The target is ribosome-recycling factor from Wigglesworthia glossinidia: MINEIYENSNSRMKKSIDFFKKNISKIRTNRVSPSLIENIYINCYGTSVPLSKLSNILSEKSNILKINVFDNNIIKKIEQAILSSDLGVNPQIQENYIRIEFPKLTEARRFELIKLINKEAEQNIISIRNIRRDANEKIKKLIKAKTIGKDEDKKFQEVIQNLTNSRIEDTKKILKLKEKEIKKI

The starting binder is a 63-residue miniprotein: GSSIADRIENMQMREALRELKRQYEELKKRSEDDDDDYEDILERYEELIEFMEEVLKKREEKQ

Predicted starting complex, target first:
Amino acid sequence: MINEIYENSNSRMKKSIDFFKKNISKIRTNRVSPSLIENIYINCYGTSVPLSKLSNILSEKSNILKINVFDNNIIKKIEQAILSSDLGVNPQIQENYIRIEFPKLTEARRFELIKLINKEAEQNIISIRNIRRDANEKIKKLIKAKTIGKDEDKKFQEVIQNLTNSRIEDTKKILKLKEKEIKKI
Amino acid sequence: GSSIADRIENMQMREALRELKRQYEELKKRSEDDDDDYEDILERYEELIEFMEEVLKKREEKQ
Repeated sequence: MINEIYENSNSRMKKSIDFFKKNISKIRTNRVSPSLIENIYINCYGTSVPLSKLSNILSEKSNILKINVFDNNIIKKIEQAILSSDLGVNPQIQENYIRIEFPKLTEARRFELIKLINKEAEQNIISIRNIRRDANEKIKKLIKAKTIGKDEDKKFQEVIQNLTNSRIEDTKKILKLKEKEIKKI
Repeated sequence: GSSIADRIENMQMREALRELKRQYEELKKRSEDDDDDYEDILERYEELIEFMEEVLKKREEKQ
């Protein structure tokens, strides 16, 4: 059915954009937020618990996070979990909190990140266009089987192109916002 | 004054710029083969390349 092909294409394109958005959202800017470390898991109390449930995390300065630990008995375990993460930072234990100073991004690192997100955006656009091609191939089979006519084919090609253009515009908006964040001092 | 660290950073920036230009040319070729328009993404590549060239030029002039 033509509508089923459209809905499948829309779902696939949204999934592609969500994947792109997720991949670039992990990229650190000069301003750090508690969300960067909230989901680090600590093995404590016989289970695995996210950092957000064991502490109150605050931004002290643009590049400094302060972790107020609820239970000082596990502060060393929290430190080790942070060290084992791929953040590349050295937590500093104070009496009852941990201070993390993130190094500011160098210009070279910003160049590398901008290159990375543009490559991710390119891959997403390619995926969106491939989804459009797959949809058009399915319609072509229905035409060959005489299940639909030329009028339905022409209408579908316009509809799927409009969907494709809209999803590519979504990609461009996401990319522009992230590039702006990376360029910020 | 320039330091060894500054020179290493400039070299890394130059390599990143070179790679960005290659990505731009690849996308430009792909857009010629497709019926779809990549124009806005290509324009963003051009803006970024100009920005990076200007930043790197200014940094190298200080050496």

The site is a helical face of the target, running from Glu107 to Arg133 and from Ile168 to Lys183. It mixes nonpolar side chains, such as Phe111, Ile114 and Ile125, with many charged ones. The binder meets it with two helices and the loop between them. All structures and binding changes here come from a computer model, and none has been measured. Each variant mutates the binder and is compared with the parent sequence, the best design up to that point.

## Variant 1: position 13

Q: Met13, in the binder's first helix, rests against the target's Glu107, Ala108 and Phe111. Does p.Met13Gln impair binding?

A: Yes, predicted binding is impaired, and the parent sequence stays. The model can no longer place the binder reliably. Glutamine is about as long as methionine, but its polar amide probably suits the surface of Ala108 and Phe111 poorly.

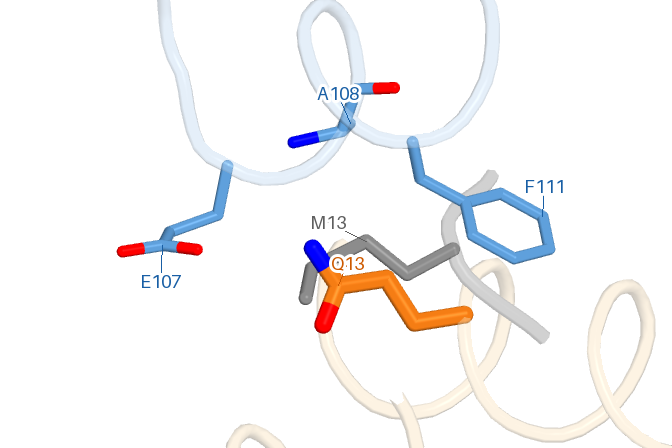
Close-up of p.Met13Gln, with the old side chain in gray, the new one in orange and the target's Glu107, Ala108 and Phe111 in blue. Dashes in these pictures mark polar contacts in a single prediction; a bond that most other predictions lack is treated as absent in the text.

## Variant 2: position 59

Q: Arg59, late in the binder's second helix, just grazes the target's Glu107. True or false: p.Arg59Ser would boost affinity.

A: False; predicted affinity goes down, and the mutation is dropped. The binding pose becomes uncertain. So light a contact hardly explains this, though a positive charge near Glu107 may help.

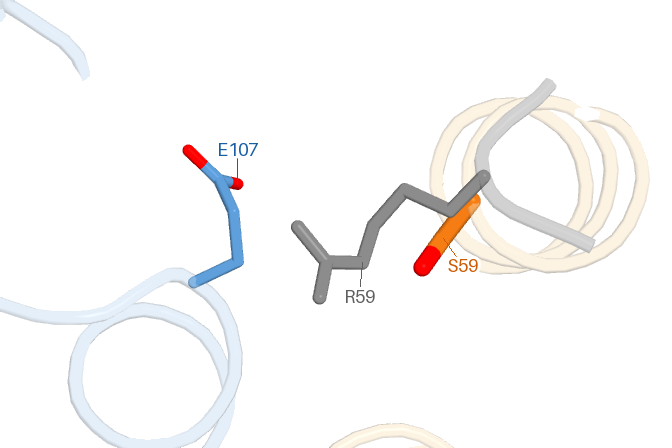
Close-up of p.Arg59Ser with the target's Glu107.

## Variant 3: position 34

Q: Asp34, in the binder's loop, forms a salt bridge with the target's Arg133. Is p.Asp34Leu a good idea or a bad idea for binding?

A: A bad idea; modelled binding drops, so Asp34 stays. No dependable pose emerges. Leucine cannot pair with arginine, and a bulky nonpolar group may be awkward in this charged loop.

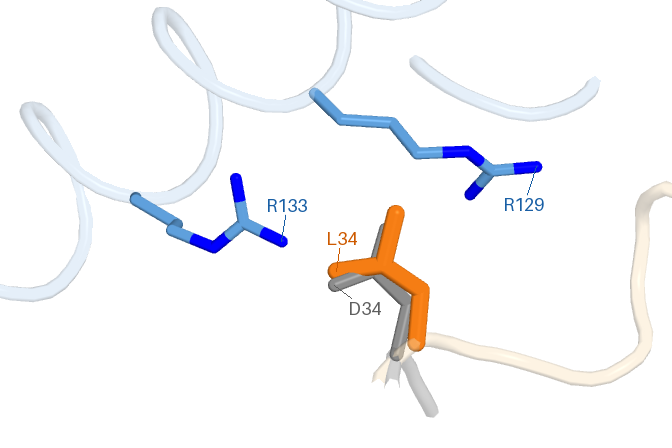
Close-up of p.Asp34Leu, laid onto the parent's pose, with the target's Arg129 and Arg133.

## Variant 4: position 16

Q: Ala16, in the binder's first helix, touches the target's Phe111. Does p.Ala16Val impair binding?

A: No, it improves predicted binding, and this variant becomes the parent sequence. Val16 reaches the target's Glu112 and Lys115 as well as Phe111, and the binder's Leu56 now meets Phe111 too. The extra methyl groups likely fill space that alanine leaves open.

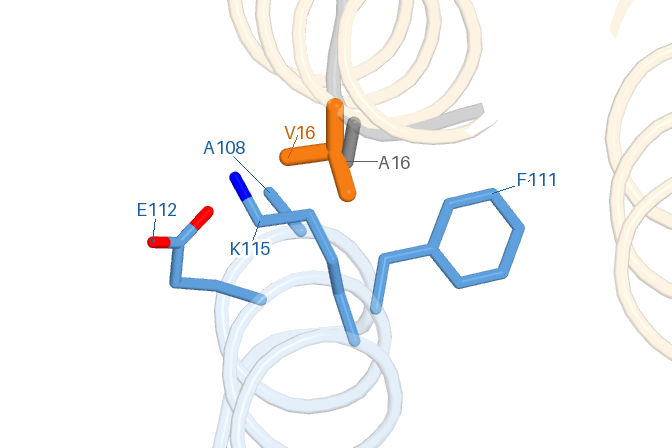
Close-up of p.Ala16Val with the target's Ala108, Phe111, Glu112 and Lys115.

## Variant 5: position 56

Q: Leu56, in the binder's second helix, now lies against the target's Phe111. True or false: p.Leu56Tyr would boost affinity.

A: False; computed affinity falls, and Leu56 is kept. Tyr56 makes no lasting contact with the target. Aromatic rings can pack well together, but this long, rigid side chain may not fit where leucine does.

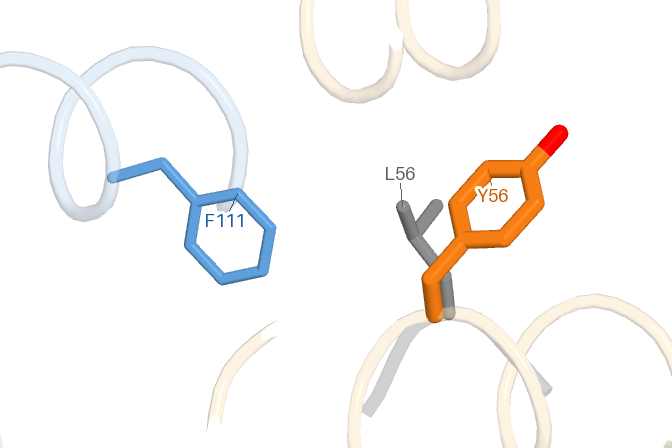
Close-up of p.Leu56Tyr with the target's Phe111.

## Variant 6: position 34

Q: In the current parent sequence, the loop's Asp34 only brushes the target's Arg133. How about p.Asp34Gly: good or bad for binding?

A: Neither, really. Predicted binding holds steady, and the parent sequence is unchanged. Gly34 has no persistent target contact, so the aspartate seems dispensable here. The earlier setback with leucine may reflect its greasy bulk, or that parent's greater reliance on the salt bridge.

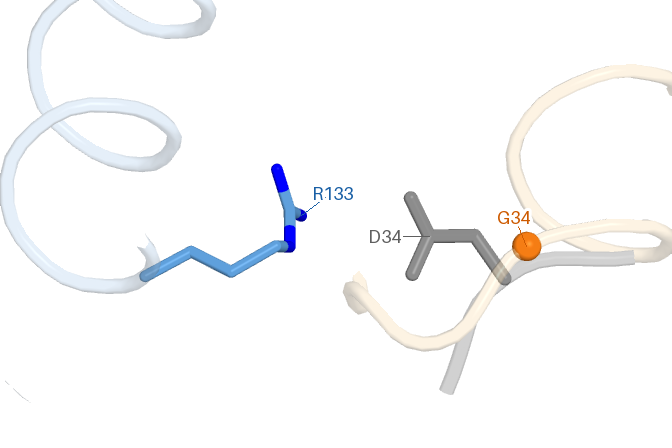
Close-up of p.Asp34Gly with the target's Arg133.

## Variant 7: positions 44 and 45

Q: In the binder's second helix, Arg44 hydrogen-bonds to the target's Asn118 and forms a salt bridge with Glu179, while Tyr45 hydrogen-bonds to the target's Glu122. Does p.Arg44Lys + p.Tyr45Ile impair binding?

A: Yes, modelled binding suffers, and neither mutation is kept. Lys44 retains the Glu179 bridge but loses Asn118 and sits near the like charge of the target's Lys183. Ile45, lacking a hydroxyl, lets go of the target. The binder's Glu19 gains a salt bridge with the target's Lys115, apparently too little to compensate. Either mutation, or both, could be responsible.

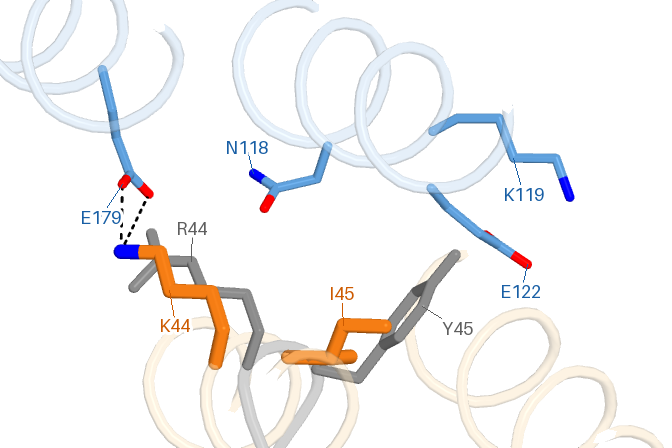
Close-up of p.Arg44Lys + p.Tyr45Ile with the target's Asn118, Lys119, Glu122 and Glu179.

## Variant 8: position 55

Q: Val55, in the binder's second helix, leans on the target's Phe111. True or false: p.Val55Ala would boost affinity.

A: False; predicted affinity stays about level, and Val55 remains. Ala55 still touches Phe111, although the binder's Leu56 no longer does. A small nonpolar side chain appears sufficient at position 55.

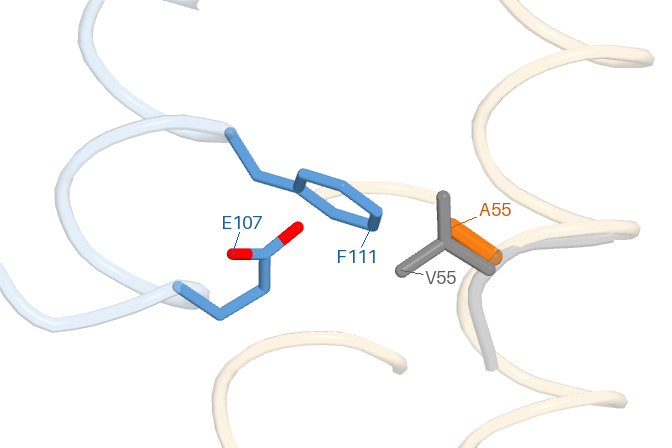
Close-up of p.Val55Ala with the target's Glu107 and Phe111.

## Variant 9: position 13

Q: The binder's Met13 still sits against the target's Glu107, Ala108 and Phe111. Good idea or bad idea: p.Met13His?

A: Bad idea; computed binding drops sharply, and the variant is discarded. The model finds no trustworthy pose. Histidine is polar like glutamine and rigid besides, which suggests that this spot prefers a pliable nonpolar chain.

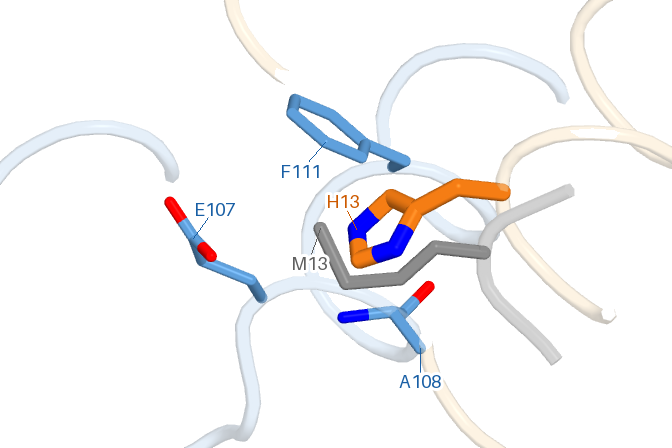
Close-up of p.Met13His with the target's Glu107, Ala108 and Phe111.

## Variant 10: positions 13 and 55

Q: The binder's Met13 and Val55 both touch the target's Phe111, with Met13 also meeting Glu107 and Ala108. Does p.Met13Trp + p.Val55Asn impair binding?

A: Yes, predicted binding is badly impaired, and the parent sequence stands. The binder's placement is again uncertain. Tryptophan may be too bulky and asparagine too polar for the space around Phe111, but their effects cannot be separated.

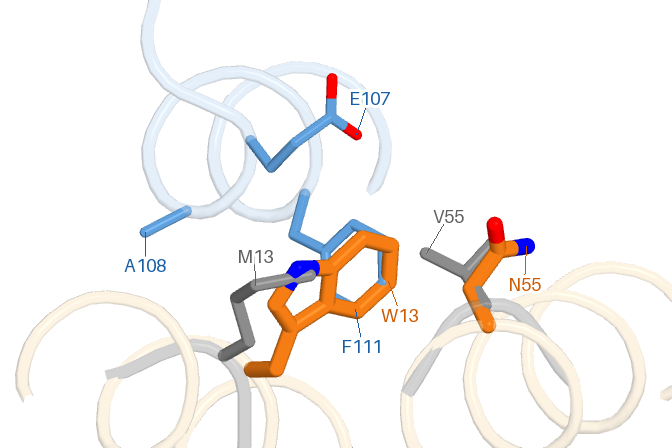
Close-up of p.Met13Trp + p.Val55Asn, laid onto the parent's pose, with the target's Glu107, Ala108 and Phe111.

## Variant 11: position 44

Q: The binder's Arg44 has a hydrogen bond to the target's Asn118 and a salt bridge to Glu179. True or false: p.Arg44Ile would boost affinity.

A: True, predicted affinity goes up, and Ile44 joins Val16 in the parent sequence. It gives up those polar links and nestles against the target's Lys172 and Leu175, while the binder's Glu47 gains a salt bridge with the target's Lys176. Nonpolar packing is probably worth more here, and shedding a positive charge may help beside so many lysines.

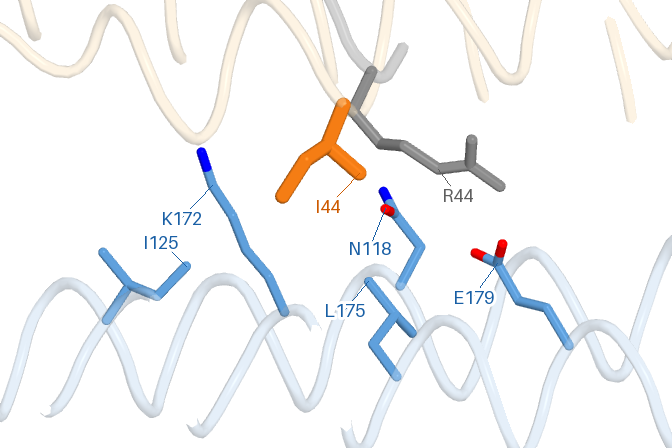
Close-up of p.Arg44Ile with the target's Asn118, Ile125, Lys172, Leu175 and Glu179.

## Variant 12: position 29

Q: Lys29, in the binder's first helix, has no regular contact with the target. Is p.Lys29Arg good or bad for binding?

A: Neither. Modelled binding is about the same, and the mutation is not adopted. Arg29 also stays clear of the target, and a swap that preserves charge away from the interface would be expected to matter little.

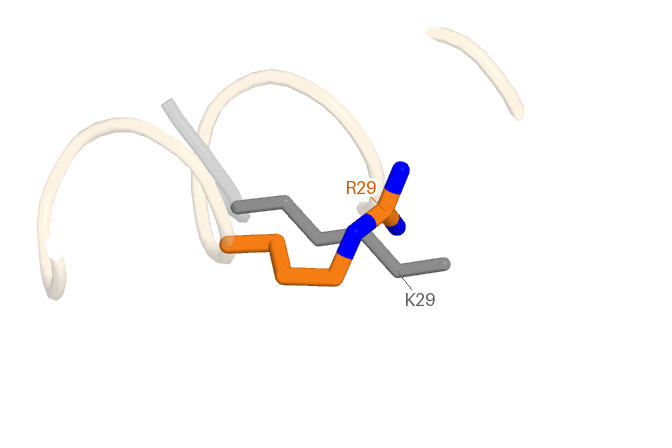
Close-up of p.Lys29Arg, with no target residue near enough to be drawn.

## Variant 13: positions 19 and 38

Q: Glu19, in the binder's first helix, lies along the target's Lys115, and the loop's Tyr38 rests on the target's Arg129. Does p.Glu19Arg + p.Tyr38Phe impair binding?

A: Yes, computed binding is far weaker, and both mutations are rejected. Arg19 trades Lys115 for a salt bridge with the target's Glu112, while Phe38 loses hold of Arg129. Reversing the charge beside Lys115 could be costly, as could removing the tyrosine hydroxyl; this variant cannot tell which.

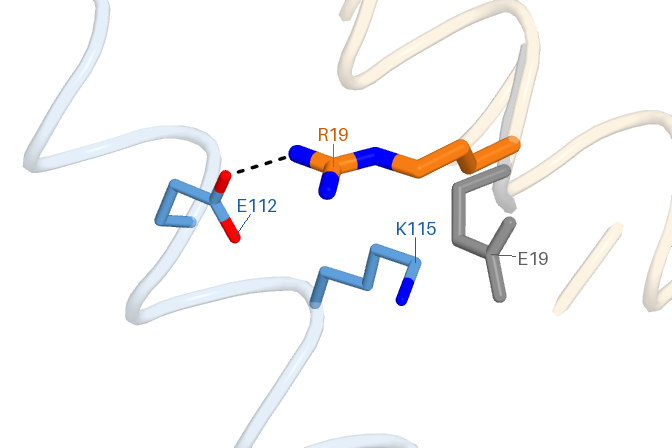
Close-up of p.Glu19Arg with the target's Glu112 and Lys115.

## Variant 14: positions 44 and 51

Q: In the binder's second helix, Ile44 touches the target's Lys172 and Leu175, and Phe51 touches the target's Lys183. True or false: p.Ile44Arg + p.Phe51Lys would boost affinity.

A: False; predicted affinity declines, so the parent sequence is retained. Arg44 regains its bridge to Glu179, but Lys51 finds no stable partner. The binder's Gln23 picks up the target's Lys115, while its Glu19, Ile41 and Glu47 lose the target's Lys115, Glu122 and Lys176, respectively. Undoing the Ile44 gain plausibly explains some of the loss, and Lys183 may repel the new lysine.

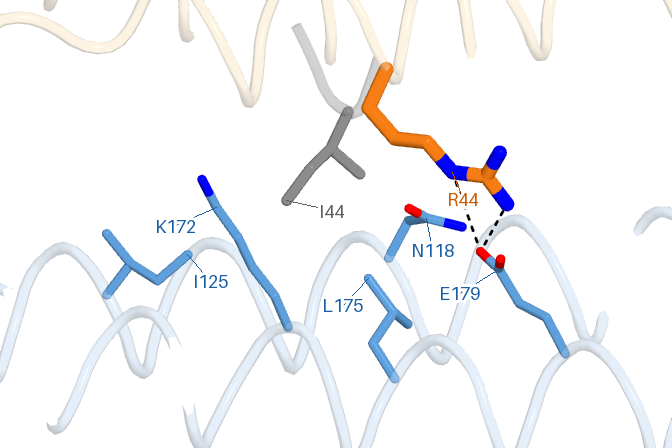
Close-up of p.Ile44Arg with the target's Asn118, Ile125, Lys172, Leu175 and Glu179.

## Variant 15: position 48

Q: Leu48, midway along the binder's second helix, fits against the target's Ile114 and Asn118. Would p.Leu48Phe be a good idea or a bad one?

A: A bad one; modelled binding drops, and Leu48 stays. Phe48 keeps those contacts and adds the target's Ile117, Leu175 and Glu179. The binder's Phe51 also reaches Ile114, though its Glu19 loses Lys115. The wider contact does not explain the decline; perhaps the ring crowds the interface and shifts the binder.

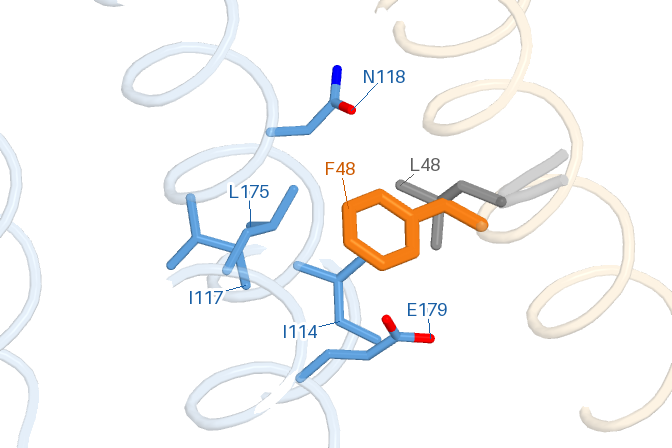
Close-up of p.Leu48Phe with the target's Ile114, Ile117, Asn118, Leu175 and Glu179.

## Variant 16: position 9

Q: Glu9, in the binder's first helix, hydrogen-bonds to the backbone of the target's Glu107 and Ala108 and rests against Glu107. Does p.Glu9Gln impair binding?

A: Yes, binding is predicted to weaken, and Glu9 is kept. Gln9 preserves the hydrogen bonds and leans on Ala108 instead, while the binder's Glu19 loses the target's Lys115. Glu107 and Ala108 begin a target helix, where exposed backbone NH groups favor a negative partner, so a neutral amide probably holds less well.

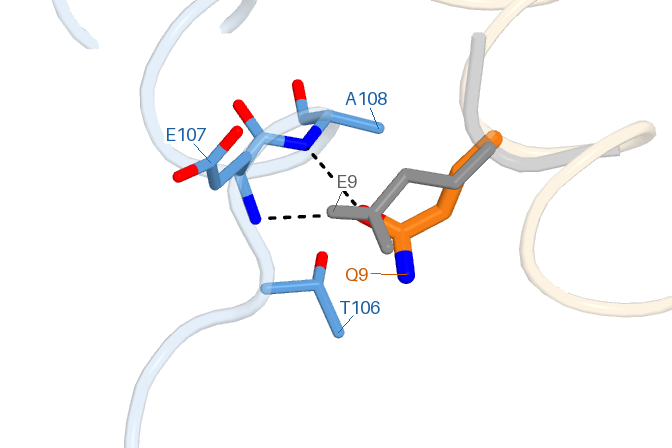
Close-up of p.Glu9Gln with the target's Thr106, Glu107 and Ala108.

## Variant 17: positions 48 and 51

Q: The binder's Leu48 meets the target's Ile114 and Asn118, and Phe51, a helical turn away, meets the target's Lys183. True or false: p.Leu48Ala + p.Phe51Trp would boost affinity.

A: True, predicted affinity rises, and both mutations are carried forward. Ala48 only skims its old partners, while Trp51 spreads across the target's Arg110, Phe111, Ile114 and Lys183. The binder's Glu43 gains a salt bridge with the target's Lys172, and its Ile44 reaches Asn118. The smaller residue may let the larger ring settle in, but neither mutation is tested alone, so the credit belongs to the pair.

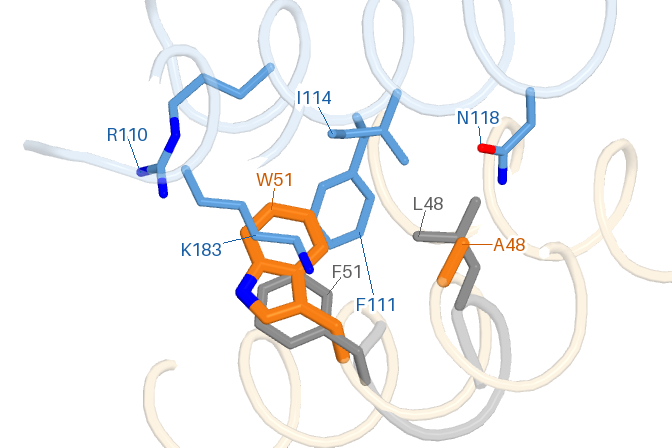
Close-up of p.Leu48Ala + p.Phe51Trp with the target's Arg110, Phe111, Ile114, Asn118 and Lys183.

## The resulting design

The best design carries p.Ala16Val + p.Arg44Ile + p.Leu48Ala + p.Phe51Trp: GSSIADRIENMQMREVLRELKRQYEELKKRSEDDDDDYEDILEIYEEAIEWMEEVLKKREEKQ

Its interface is modelled with confidence, and it is predicted to bind far better than the starting binder.

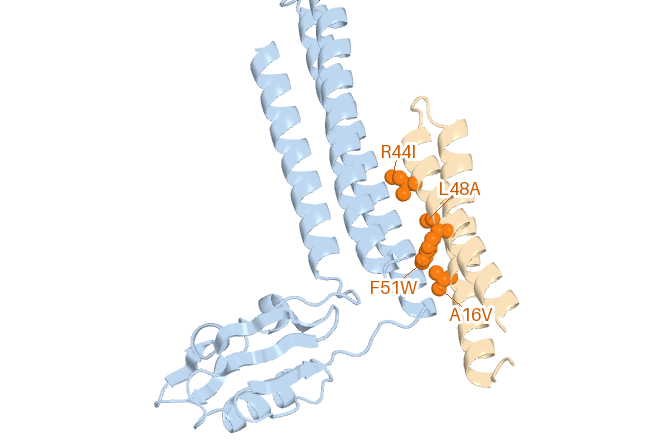
The whole final complex, with the target in pale blue, the binder in pale orange and the side chains that differ from the start as orange spheres.

## What this target wants from a binder

The predictions favor a close nonpolar fit around the target's Phe111 and Ile114, supplied by the binder's Met13, Val16, Trp51, Met52, Val55 and Leu56. Methionine does better at position 13 than either polar replacement, valine beats alanine at 16, and position 55 tolerates alanine. Tryptophan at 51 is favored in combination with alanine at 48. Beside the target's Leu175, position 44 does better with isoleucine than with arginine, despite losing a salt bridge.

Around this core, the modelled complex sets acidic binder residues against the target's positive groups: Glu9 at the helix start formed by Glu107 and Ala108, Glu19 by Lys115, Asp36 and Asp40 at the arginine cluster around Arg129, and Glu43 at Lys172. The binder's Arg59, beside the target's Glu107, appears worth keeping. So do Tyr38 and Tyr45, though each is only mutated alongside another residue.

The predictions argue against polar residues at binder position 13, aromatic replacements at 48 or 56, leucine at 34 and loss of the charge at 9. Variants that add positive charge at 19 or 51 also fare worse, although both carry a second mutation. On this surface, a new salt bridge or a wider contact does not by itself ensure better predicted binding.